The surface this nanobody covered on the exodeoxyribonuclease 7 small subunit of a Chloroflexota bacterium comprised the N-terminal segment, a short loop, and a helix face mixing small hydrophobic residues with polar ones. All structures and binding outcomes here were predicted by computation, and none was measured.

Target sequence: MTDRPLTDLSDDELAGRPFDELVVALQQVVQRLEAGSAGLEESIELYKQGLRLHSACEARLRQAELQISELGRRGVVGAEPEPPSGPADD

Starting nanobody: QVQLAESGGGLVQPGGSLRLSCSASGGWDSIGAMGWYRQAPGKQRELVASIIMTGGGRTNYADSVKGRFTISRDNVEKRVYLEMNNLKPEDTAVYYCNALSELTEYWGQGTQVTVSS

The two are predicted to dock like this:
Amino acid sequence: MTDRPLTDLSDDELAGRPFDELVVALQQVVQRLEAGSAGLEESIELYKQGLRLHSACEARLRQAELQISELGRRGVVGAEPEPPSGPADD
Amino acid sequence: QVQLAESGGGLVQPGGSLRLSCSASGGWDSIGAMGWYRQAPGKQRELVASIIMTGGGRTNYADSVKGRFTISRDNVEKRVYLEMNNLKPEDTAVYYCNALSELTEYWGQGTQVTVSS
């Protein structure tokens, strides 16, 4: 078979996918849940997969925020007088 | 069930060009993303390019191919293309079409691209 459910991907494989693809996958979880055809057990598994995809997306966004903050400290990005209070409060 | 078929591979000299095509059947409208991966002998499969089939069609490229390769889609013919220019020996690999549909990824059988002088 030339198909593989996303639940069979490891965390490392998932982290290696393009950010926009992770967003598409998250949208597909929502679409499946909205269709209303899943039973309770399947809905729980879909929700868990959604949380997993959400966490992967958040990690990617956090890395992007750190890169932008780093550029700002080098004086490359437009002036952001904001002190770096964010990294400790996550 | 999504079925993917690649074509357009072959032997080409360094600096040359090839255009790969991937036809999708059995579920075009449910595909959320498509892309091309490649695997050279003894190496792991790596992303080459991807395109989102929803929204504005954003693309993503591996650093090693940026500026040389272009991914595009044709919604009428239900195909995705990879236009490869300025090919280098390190681009030699089997190229696989990939699609994400309904939380399942699908793969084609692969097409060989060989860049050799």

Residues are numbered sequentially along each chain. The binder's CDR3 paired its backbone with target Arg4 and Leu6, while CDR2 lay against target Asp20 and Val24. Each candidate was made from the best design so far, the parent.

The first candidate carried S50F and I52V in CDR2, where Ser50 grazed target Pro18 and Ile52 rested on target Asp20 and Val24. It scored far below the parent. Phe50 reached Asp20, while Val52 kept only Val24; a ring may have been a poor neighbour for that carboxylate.

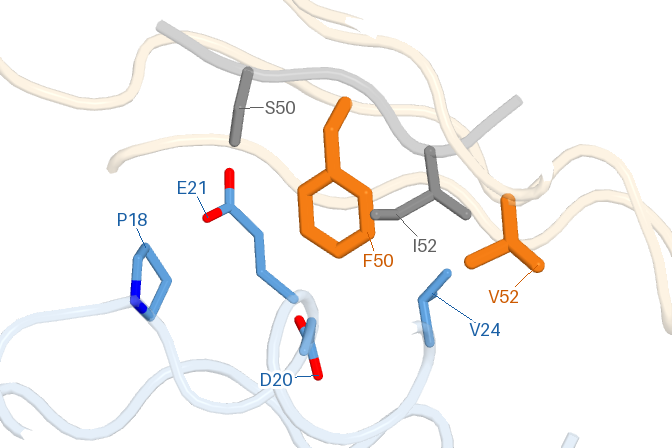
I52V and S50F near target Pro18, Asp20 and Val24, with old side chains gray, new ones orange and target residues blue. Each close-up shows one of several predicted models, with close polar atoms joined by dashes; some don't hold up in repeat predictions, and the text doesn't count them.

Next came R58K, E102W and T104G. Binder Arg58 had formed a salt bridge with target Asp20, Glu102 a backbone hydrogen bond with Gln28, and Thr104 contacts with Arg4 and Pro5. The result scored far below the parent, with no reliable pose. Glycine may have loosened CDR3, though its effect was not isolated.

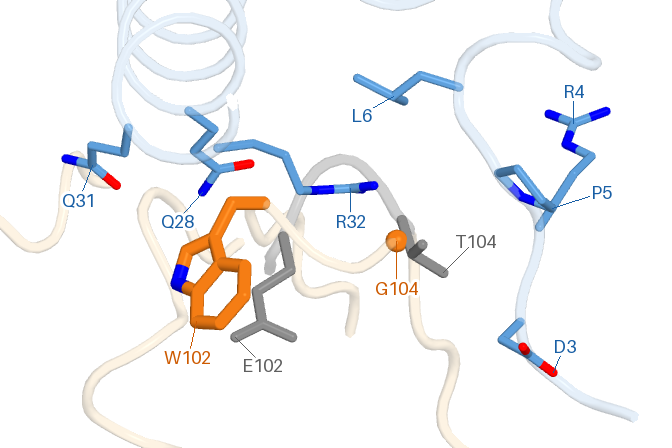
E102W and T104G laid onto the parent's pose, near target Arg4, Pro5 and Gln28.

L100S and T104S put serines in CDR3, where Leu100 touched target Leu6 and Ala25 and Thr104 lay along the N-terminal segment. This pair also scored far below the parent and could not be placed confidently. Losing the leucine's hydrophobic surface was a plausible cause.

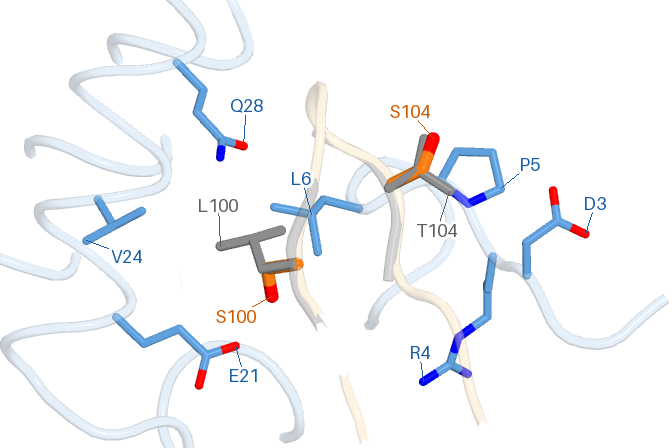
L100S and T104S superimposed on the parent's pose, beside target Pro5, Leu6 and Val24.

T54Y, E105I and Y106H changed a CDR2 threonine that skimmed target Val24 and Gln27, a CDR3 glutamate salt-bridged to target Arg4 and Arg17, and a tyrosine against target Asp3. The candidate scored above the parent and replaced it. Tyr54 packed against Val24 and Gln27, and His106 hydrogen-bonded to Asp3. Ile105 kept the backbone pairing with Arg4 while contacting target Leu6, Leu9 and Arg17. Together, the new contacts apparently outweighed the lost salt bridges.

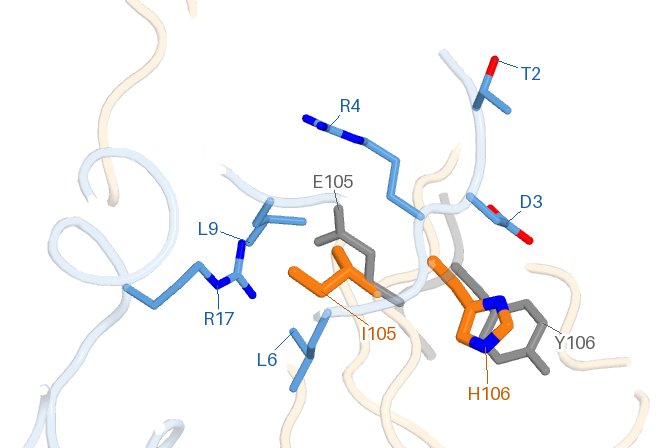
E105I and Y106H among target Asp3, Arg4, Leu6, Leu9 and Arg17.

G32D, Y54F and N98F followed. Gly32 in CDR1 brushed target Val24 and Gln28, Tyr54 lay on the helix, and Asn98 in CDR3 hydrogen-bonded to target Arg17. Scoring far below the parent, the candidate had no dependable pose. The phenylalanines removed polar groups, and aspartate may have fitted poorly in glycine's place.

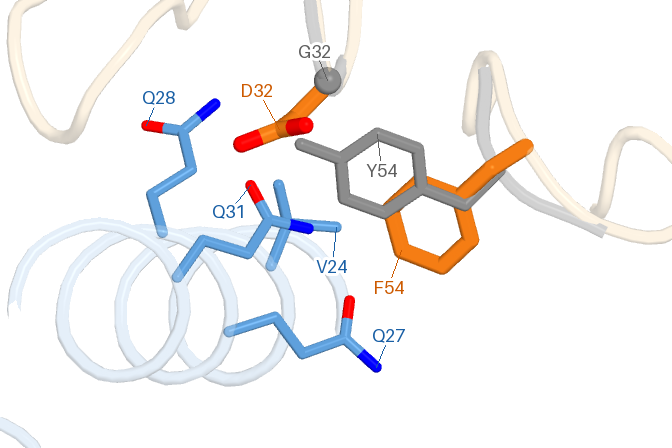
Y54F and G32D laid onto the parent's pose, near target Val24, Gln27 and Gln28.

G32P and Y54W revisited the two binder positions beside target Val24. Again the design scored far below the parent, and its placement was uncertain. Proline could have distorted CDR1, or tryptophan could have been too bulky.

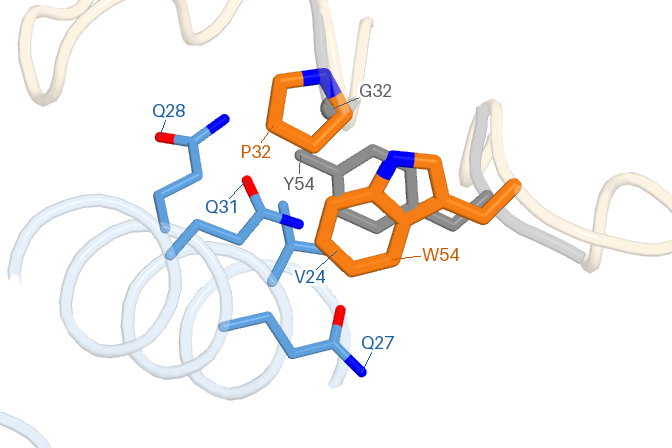
Y54W and G32P overlaid on the parent's pose, by target Val24, Gln28 and Gln31.

E102I, L103R and T104Y rewrote the middle of CDR3. Glu102 had made backbone hydrogen bonds to target Gln28 and Arg32, Leu103 had nestled against target Ala25, Gln28 and Val29, and Thr104 had touched target Pro5. The candidate scored far below the parent. Ile102 and Tyr104 found packing partners, but Arg103 traded the leucine's patch for a salt bridge with target Glu42, and binder Leu100 lost target Val24 and Ala25. The new contacts probably could not repay that central loss.

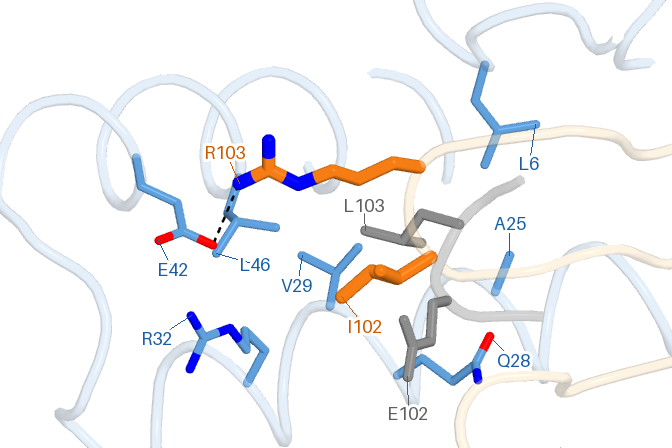
L103R and E102I with target Ala25, Gln28, Val29, Glu42 and Leu46.

N98Y and H106N replaced CDR3 residues hydrogen-bonded to target Arg17 and Asp3, respectively. This design scored below the parent. Tyr98 bonded to target Glu21 instead, and Asn106 touched Asp3 without a hydrogen bond; either change might explain the decline.

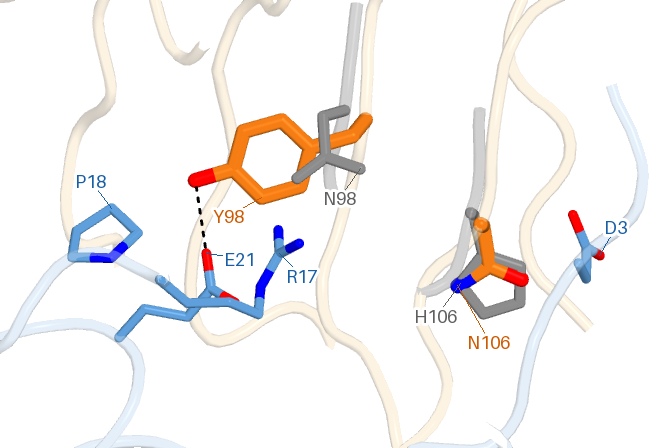
N98Y and H106N near target Asp3, Arg17 and Glu21.

S50T, E102D and T104V altered binder residues that lay, respectively, near target Pro18, at Gln28 and Arg32, and on Pro5. Together they scored above the parent and were carried forward. Thr50 now packed against Pro18, Asp102 and Val104 preserved their predecessors' contacts, and binder Leu100 gained a backbone hydrogen bond to Gln28. Small branched side chains plausibly suited the nonpolar proline rings.

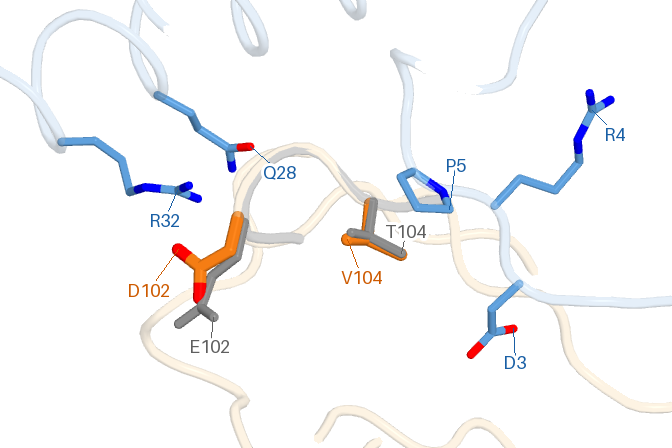
T104V and E102D beside target Pro5, Gln28 and Arg32.

Another candidate combined Y54M, D102I and I105Q. Binder Tyr54 by then also hydrogen-bonded to target Gln28 and Gln31, Asp102 bonded to Gln28 and Arg32, and Ile105 lay against Leu6, Leu9 and Arg17. It scored far below the parent, without a trustworthy pose. Removing the phenol and making position 105 polar may have weakened separate parts of the interface.

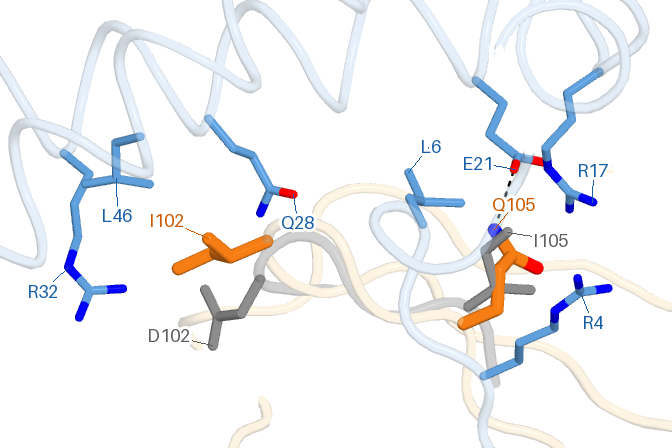
I105Q and D102I near target Leu6, Arg17, Gln28 and Arg32.

L100H, L103Y and I105Y substituted rings for the aliphatic CDR3 residues covering target Leu6 and the helix around Ala25. The design scored far below the parent. No convincing pose emerged, perhaps because rigid, partly polar rings could not reproduce the close packing.

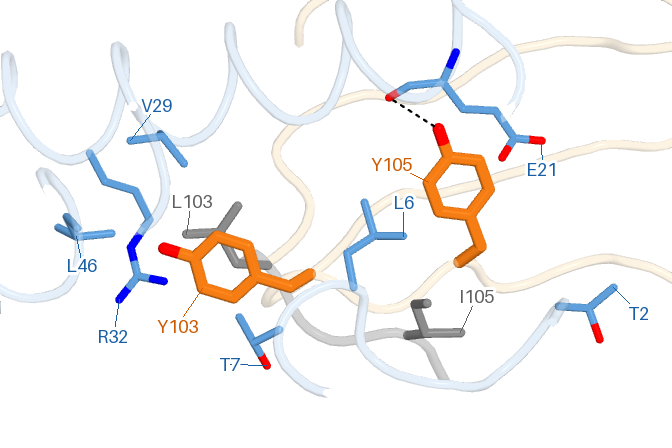
L103Y and I105Y with target Leu6, Glu21 and Val29.

R58G, S101A and D102E changed the binder arginine paired with target Asp20, a serine grazing target Gln28, and the aspartate bonded to target Gln28 and Arg32. The candidate scored about level with the parent, which was retained. Gly58 made no steady contact, Ala101 remained marginal, Glu102 kept only Gln28, and binder Tyr54 gained packing there. The salt bridge therefore seemed dispensable in this setting.

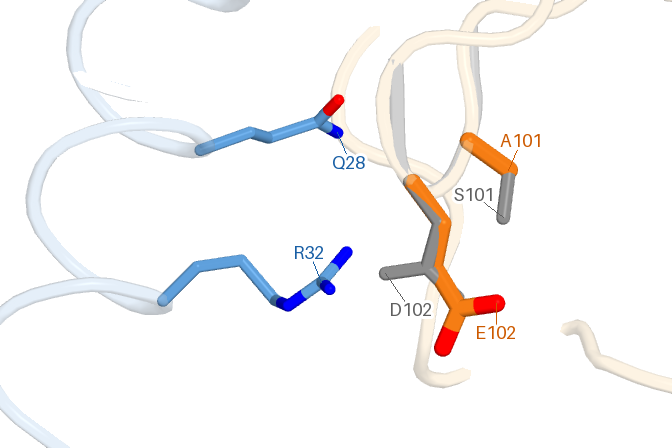
D102E and S101A beside target Gln28 and Arg32.

I52A, D102K and I105A shortened the binder isoleucines on target Val24 and Leu6 and reversed the charge near target Arg32. This combination scored far below the parent and gave no reliable pose. Lost hydrophobic packing and repulsion from the arginine were both possible causes.

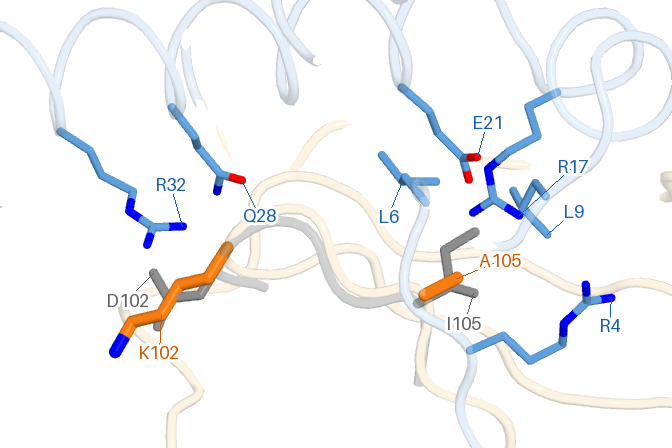
I105A and D102K near target Leu6, Leu9, Arg17 and Arg32.

I52D, L100Q and L103F replaced binder residues lining the target helix from Asp20 to Val29. The candidate scored far below the parent, and its pose shifted. Phe103 retained the leucine's packing and Gln100 hydrogen-bonded to the helix, but Asp52 scarcely reached target Val24, which binder Tyr54 also lost. An acid near target Asp20 may have pushed CDR2 away.

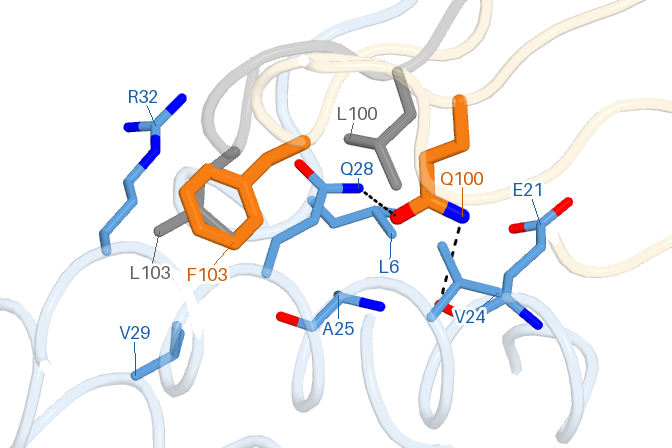
L103F and L100Q against target Leu6, Glu21, Ala25, Gln28 and Val29.

A33Y and D102E enlarged a CDR1 alanine touching target Val24 and lengthened the aspartate at target Gln28 and Arg32. The pair scored above the parent and was adopted. Tyr33 spread across target Asp20, Glu21 and Val24, while Glu102 kept only Gln28; binder Asn98 lost target Arg17, and Ile105 lost Leu9. The ring's broader coverage was the likelier benefit, since D102E had appeared in a level candidate, although neither substitution was tested alone.

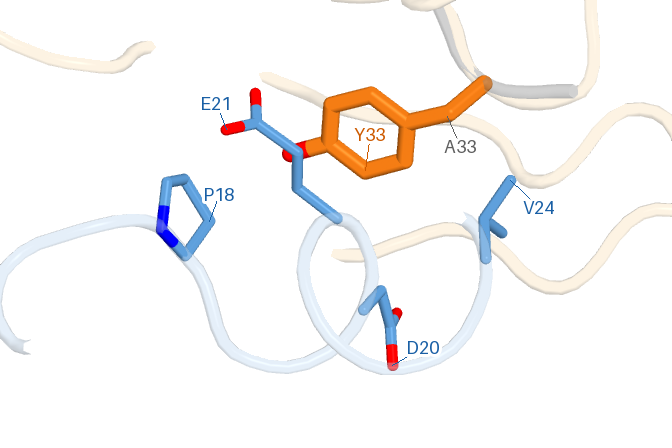
A33Y with target Pro18, Asp20, Glu21 and Val24.

G32I, Y54F and L103I changed the binder glycine near target Val24, the tyrosine hydrogen-bonded to target Gln28, and the leucine on target Ala25, Gln28 and Val29. The candidate scored far below the parent, with no dependable contacts to explain why. Crowding at 32, the missing hydroxyl or altered branching at 103 could each have contributed.

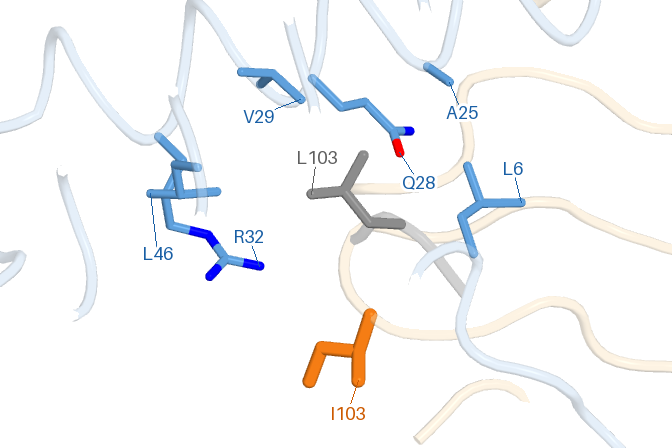
L103I laid onto the parent's pose, among target Leu6, Ala25, Gln28 and Val29.

The best design was thus the A33Y and D102E candidate, which scored far above the start and had a confidently predicted interface. It carried A33Y, S50T, T54Y, T104V, E105I and Y106H, with position 102 back at glutamate.

Final sequence: QVQLAESGGGLVQPGGSLRLSCSASGGWDSIGYMGWYRQAPGKQRELVATIIMYGGGRTNYADSVKGRFTISRDNVEKRVYLEMNNLKPEDTAVYYCNALSELVIHWGQGTQVTVSS

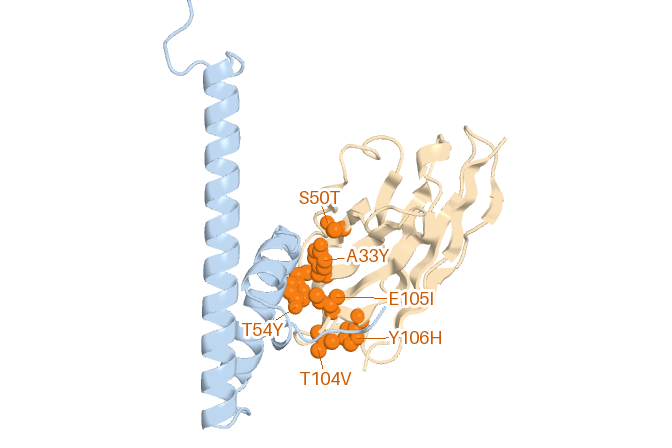
The final complex, with the target pale blue, the binder pale orange and side chains differing from the start as orange spheres.

The predictions favored a binder whose CDR3 paired its backbone with target Arg4 and Leu6 and set aliphatic side chains, Leu100, Leu103 and Ile105, against target Leu6 and the helix around Ala25. They also favored binder tyrosines at 33 and 54 around target Val24, with Ile52 alongside, small branched residues at 50 and 104 near the target prolines, and histidine at 106 for target Asp3. Either acid served at binder position 102, and Arg58 appeared optional. Combinations that replaced Gly32 or Tyr54, shrank Ile52, or made the aliphatic CDR3 core polar or aromatic all scored far below their parents, although individual substitutions were not isolated. Overall, predicted binding seemed to depend more on well-fitted packing and hydrogen bonds around target Gln28 than on salt bridges.